Designing a minibinder against a bacterial DUF1311 domain-containing protein

A phenylalanine, just past a proline and a glycine in a loop, marked the site on this target. Nearby helices offered several leucines, a lysine and an arginine. All structures and binding effects described here were predicted by computation, and none was measured.

Target: MLFVLPGQGVGEEKGEKHPIDVWVDKCFDQAPQEYSLTQDLAILKCLAQAYEMWDKELNKVYKKLMQQLNRTEKKLLKDSQRKWLVYRDAEFKFIDTWQDLPGFDAAFLRYTRKIEIIRSRVSQLELYLRKDTEE

Starting binder: NNAEINKLFESVLEAMFRLIDVVNDDDDDDDAVEAAESAAARVFSKVDEFRSSSSSPKAAEFAAQLKRLARQMLDDFKRSR

Co-folded model of the target and the binder:
Amino acid sequence: MLFVLPGQGVGEEKGEKHPIDVWVDKCFDQAPQEYSLTQDLAILKCLAQAYEMWDKELNKVYKKLMQQLNRTEKKLLKDSQRKWLVYRDAEFKFIDTWQDLPGFDAAFLRYTRKIEIIRSRVSQLELYLRKDTEE
Amino acid sequence: NNAEINKLFESVLEAMFRLIDVVNDDDDDDDAVEAAESAAARVFSKVDEFRSSSSSPKAAEFAAQLKRLARQMLDDFKRSR
């Protein structure tokens, strides 16, 4: 699939959703259900909050992973993360420039695309976490 | 340029989110009307800055819509007091 829908990230098995995606679904359900400016603002507010939640999740996963790594691995991951932050900033600048119209639809696209960039990095880092194999 | 215009629009959205939070707060704080007036004033200021950044008719439409909504939210909030 060339396009990944929200809730299609790593950690999803047989329809299982990330807790942040569950929160976003509930937030959308609480928005006005009729087409209106108020509905548009409520939806975008949910996404702005989801962005912050994913940013915090990235920091949480990174710290947890760093606690598991040896000295050499820590150095390599730290360098990787620094370079990823440079990539993220460049991509965000492109996203902010690519759409040539202000508006709710364009803002929705910008929020969701930035969220996906962070979500995909969270998914990458989660692959490196040690798993407890005992049930 | 598109990045500047889009950033200004997002700053309008952030001001609107703040106003929404203030008018939906159930606390009967003595300063609630002042907080709502301040939040609405910030919306008006950000909308004006956004409007002046673009000659697009769509920018004018969004600016007018957002100003009207912010005024309505403030007026409704003040009437509920």

The binder had three helices. Its first ran from the target's Thr97, past Arg110 and Phe104, to Leu41 and Lys45, while its third lay against the target's Pro102, Phe104 and Leu37. Each design was made from, and compared with, the best so far, called the parent sequence.

1. I5V/F62L was predicted to bind better and became the parent sequence. In the binder's first helix, Val5 packed on the target's Pro102, where Ile5 had made no steady contact. In the third, Leu62 kept Phe62's contacts with the target's Pro102 and Phe104 but lost Gly103. Smaller side chains may have fitted this loop more closely, though neither swap was tested alone.

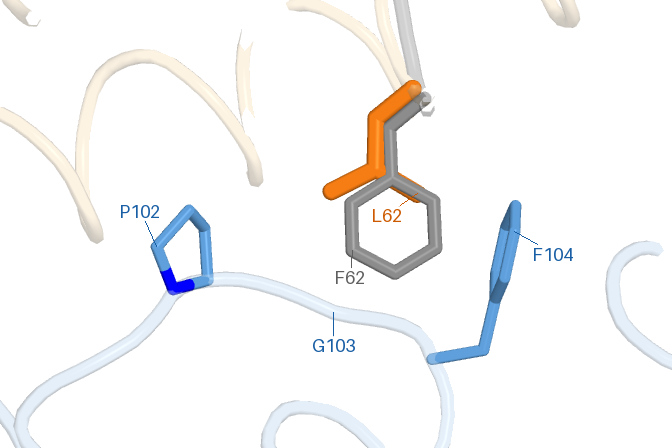
F62L beside the target's Pro102, Gly103 and Phe104, with the old side chain gray, the new one orange and target residues blue. Here and below, any dashes link polar atoms that lie close in one sampled model; only those that persist from model to model count as bonds in the text.

2. S38E left predicted binding about the same, and the parent sequence stayed. Neither serine nor glutamate at this second-helix position made steady contact with the target.

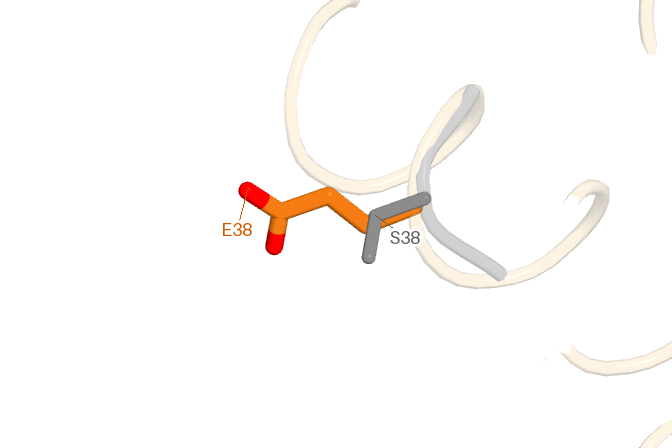
S38E, with no target residue close enough to draw.

3. L66Q/L69F was inferior by the score. The binder's Leu66 had packed on the target's Leu37, Leu41 and Phe104, which Gln66 only grazed. Phe69 extended from the target's Leu37 to Thr38 and Leu41, but the binder's Leu62 lost Phe104. A polar amide may have covered this greasy patch poorly, although the two swaps were not separated.

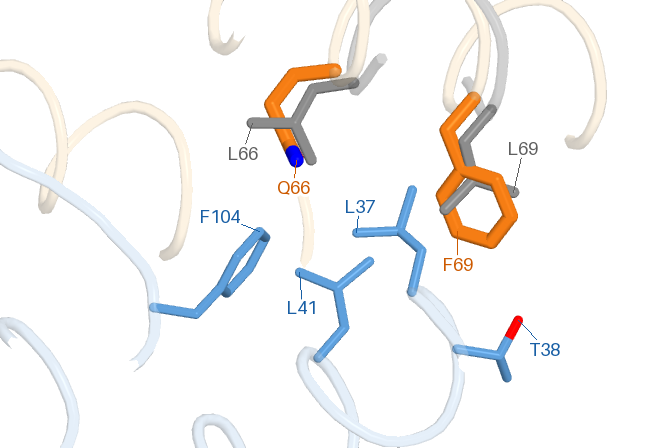
L66Q/L69F near the target's Leu37, Thr38, Leu41 and Phe104.

4. E10Y/L13F was expected to be a much weaker binder. In the binder's first helix, Tyr10 packed on the target's Arg110 and Tyr111 but gave up Glu10's salt bridge to Arg110. Phe13 reached the target's Leu41 and Ala107 and kept Leu44, yet lost Phe104, as did the binder's Phe9. Together, the new rings may have crowded the helix out of position.

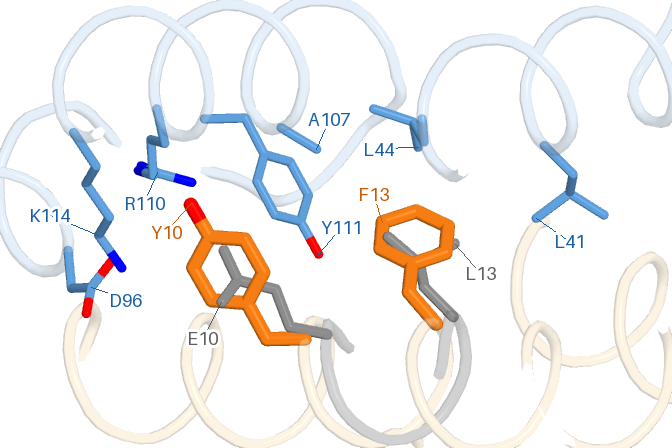
E10Y/L13F among the target's Leu41, Leu44, Ala107, Arg110 and Tyr111.

5. D31N/S38E was about level with the parent sequence by the score and was not kept. Both positions lay in the binder's second helix, without steady target contact before or after.

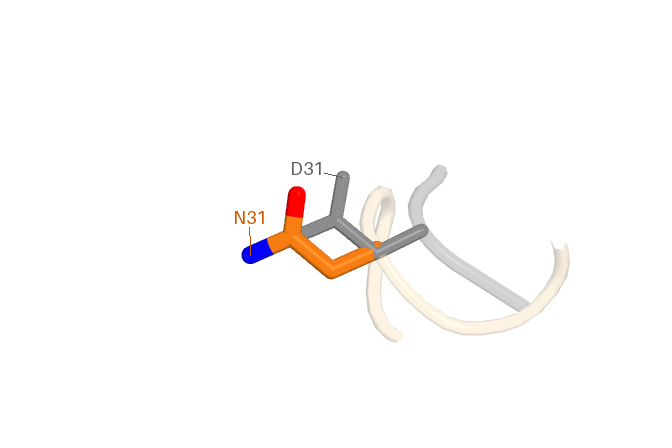
D31N, with no target residue within drawing range.

6. E10D was predicted to bind better and was carried forward. Like Glu10, the binder's Asp10 formed a salt bridge with the target's Arg110 and sat near the like-charged Asp96. It also hydrogen-bonded to and packed on the target's Tyr111. The shorter side chain apparently placed its carboxylate where it could serve both partners.

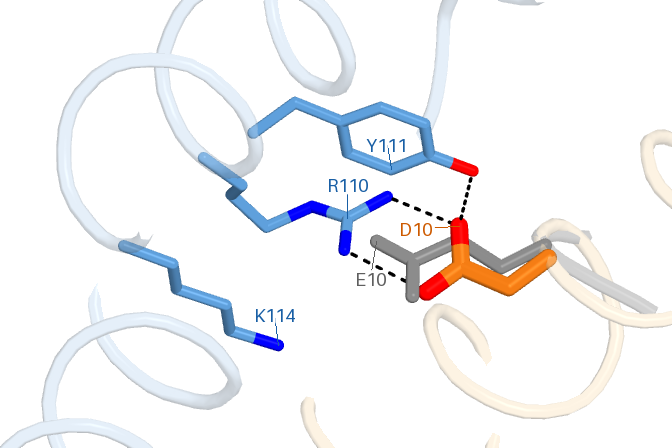
E10D with the target's Arg110, Tyr111 and Lys114.

7. With L13E, the design was far inferior by the score. The binder's Leu13 had packed on the target's Leu44 and Phe104, whereas Glu13 kept only Leu44, and the binder's Phe17 and Leu66 also lost contacts. Burying a charge among nonpolar side chains means stripping away its water, a likely cost here.

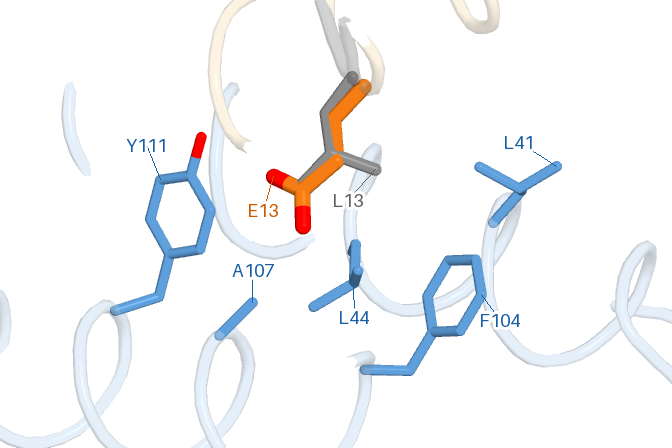
L13E facing the target's Leu41, Leu44 and Phe104.

8. N2T/L69F was expected to bind about as well as the parent sequence, which was retained. At the binder's tip, Thr2 still packed on the target's Thr97 and Asp100 but lost Asn2's hydrogen bonds to the backbone of Thr97 and Gln99. Phe69 added the target's Leu41 to Leu37, while the binder's Leu66 traded both for Phe104. Gains and losses may have cancelled.

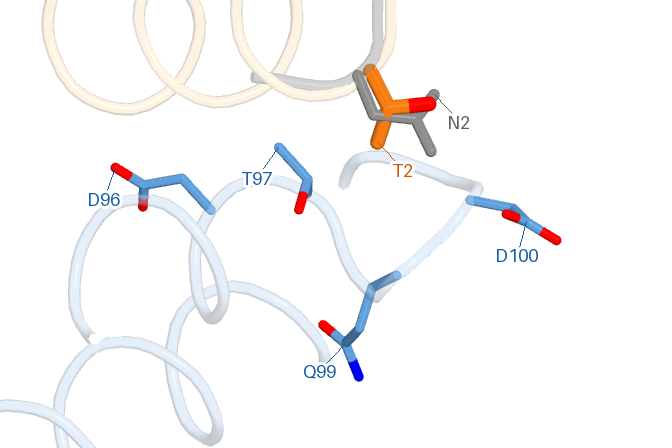
N2T beside the target's Thr97, Gln99 and Asp100.

9. F17L/L69I was predicted to bind far worse. The binder's Phe17 had spanned the target's Leu41, Leu44, Lys45 and Ala48, and Leu69 had rested on the target's Leu37. The new design could not be placed on the target with confidence, so its contacts offered no explanation. Losing the broad ring was a plausible cause, but an unproven one.

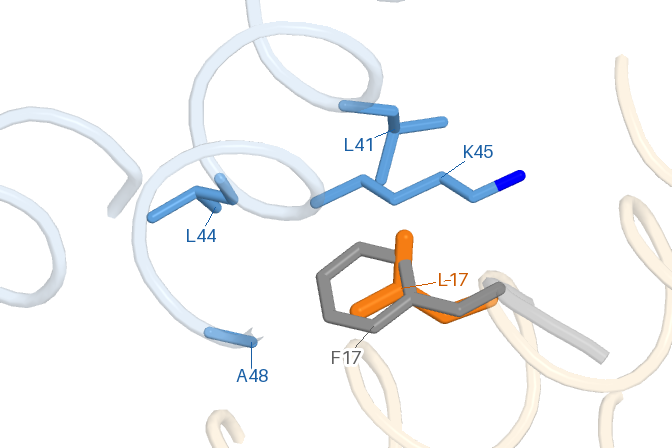
F17L with the target's Leu41, Leu44, Lys45 and Ala48.

10. D10M/L66H made little difference to the score and was set aside. The binder's Met10 exchanged the salt bridge and hydrogen bond for packing on the target's Ala107 and Tyr111, and removed a negative charge near Asp96. In the third helix, His66 kept the target's Leu37 but lost Leu41. The salt bridge thus seemed dispensable in this combination.

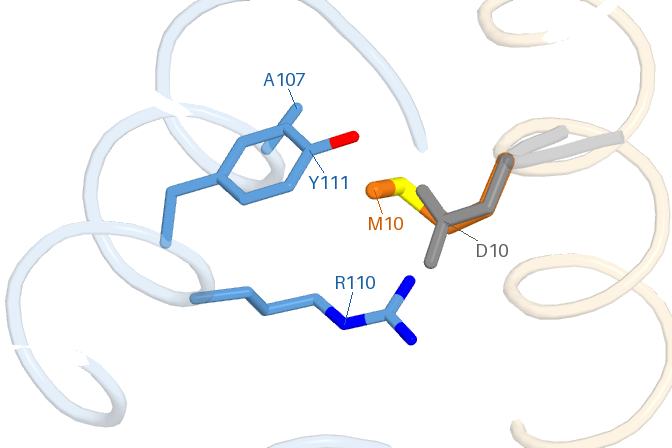
D10M near the target's Ala107, Arg110 and Tyr111.

11. K7Q/L69H was superior by the score and became the parent sequence. The binder's Lys7 had no steady contact, and Gln7 only brushed the target's Asp96. His69 packed on the target's Leu37, as Leu69 had. Around them, the binder's Gln65 gained Leu37, Leu62 gained Gly103, and Leu66 moved from Leu37 and Leu41 to Phe104. The same shifts had brought no gain in design 8, so the contacts did not readily explain this result.

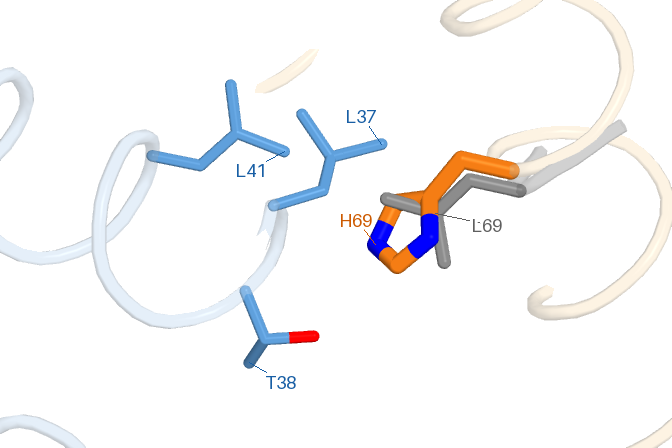
L69H beside the target's Leu37, Thr38 and Leu41.

12. F17D/S56L was expected to be a far weaker binder. The binder's Asp17 touched only the target's Lys45, abandoning Phe17's packing on Leu41, Leu44 and Ala48. In a binder loop, Ser56 had skimmed the target's Leu101, and Leu56 merely skimmed Asp100 through Pro102. The lost ring looked the likelier cause.

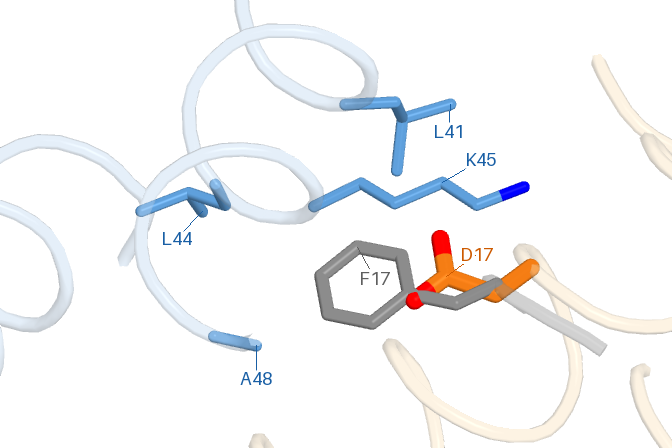
F17D opposite the target's Leu41, Leu44, Lys45 and Ala48.

13. L13W/L62F was far inferior by the score. The binder's Trp13 kept the target's Leu44 and reached Leu37, Leu41 and Ala107, but both it and the restored Phe62 lost contact with Phe104. The binder's Asn2 also lost its hydrogen bonds to the target's backbone. The added bulk may have displaced the first helix, though the blame could not be divided.

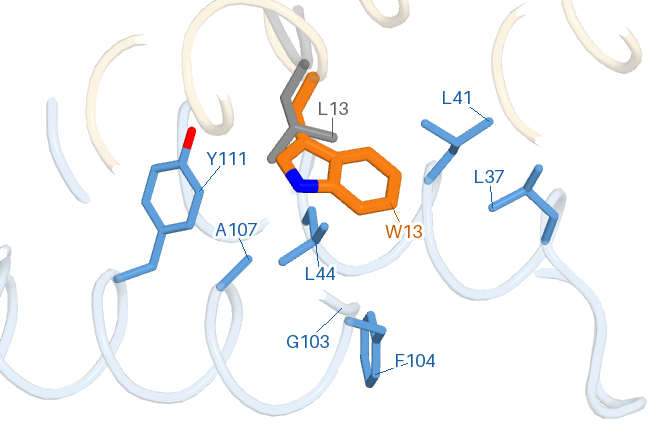
L13W among the target's Leu37, Leu41, Leu44, Phe104 and Ala107.

14. F17D alone was predicted to bind far worse. Again the binder's Asp17 kept only the target's Lys45, and the binder's Phe9 lost Pro102. This swap was therefore enough to account for design 12. A small charged group apparently could not replace a ring covering leucines, even beside a lysine.

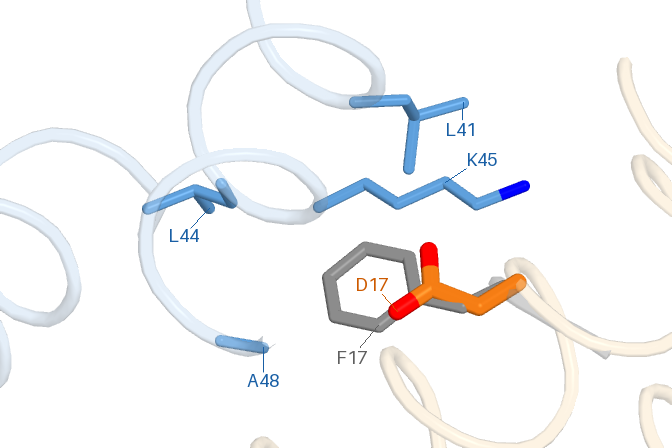
F17D near the target's Leu41, Leu44, Lys45 and Ala48.

15. For L8K/R42L, predicted binding was essentially unchanged, and the parent sequence stood. These positions, in the binder's first and second helices, had no steady target contact with either side chain.

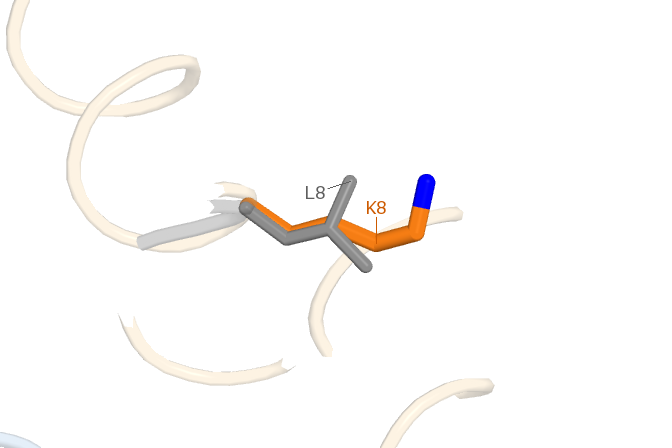
L8K, with no target residue near enough to show.

16. A3R/N6T was about even by the score and was not adopted. The binder's Ala3 had packed on the target's Asp96 and Thr97, whereas Arg3 lay against the like-charged Lys93. Thr6 preserved Asn6's hydrogen bond to the target's Asp96 backbone and its packing on Arg110, which may explain the tolerance.

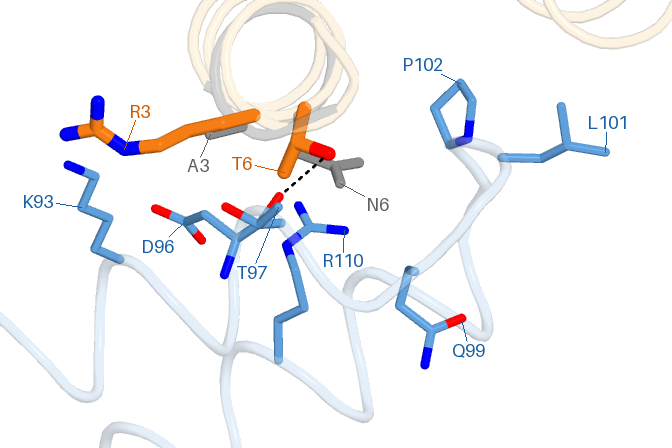
A3R/N6T near the target's Lys93, Asp96, Thr97 and Arg110.

The best was design 11, carrying I5V, K7Q, E10D, F62L and L69H. It was predicted to bind far better than the starting binder, with a confidently modelled interface.

Final binder: NNAEVNQLFDSVLEAMFRLIDVVNDDDDDDDAVEAAESAAARVFSKVDEFRSSSSSPKAAELAAQLKRHARQMLDDFKRSR

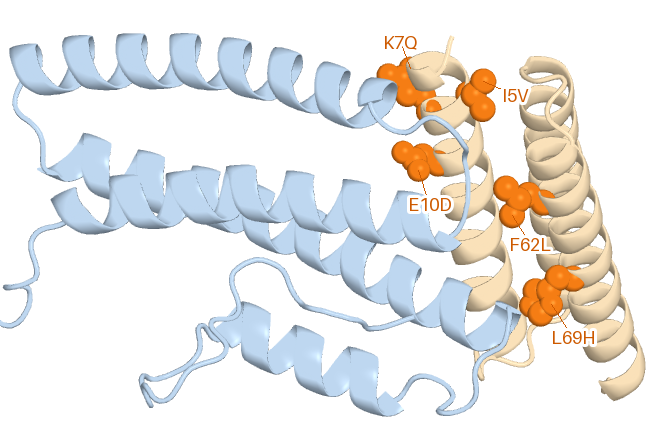
The final complex, with the target pale blue, the binder pale orange and side chains that differ from the start as orange spheres.

The predictions favored a closely fitted nonpolar core. The binder's Phe17 covered the target's Leu41, Leu44, Lys45 and Ala48, and Leu13 bridged Leu44 and Phe104. An acid at either position was heavily penalized, as were the paired swaps that put a ring at 13 or leucine at 17. The binder's Val5, Phe9, Phe50, Leu62 and Leu66 supplied nonpolar packing along the target's Pro102 to Phe104.

At the edges, the predictions favored aspartate over glutamate at binder position 10, facing the target's Arg110 and Tyr111, and accepted histidine at 69 against Leu37. The best design also kept backbone hydrogen bonds from the binder's Asn2 and Asn6, and a salt bridge from its Asp21 to the target's Lys45, which was never varied. Swaps confined to binder positions 8, 31, 38 and 42, off the interface, offered no predicted gain.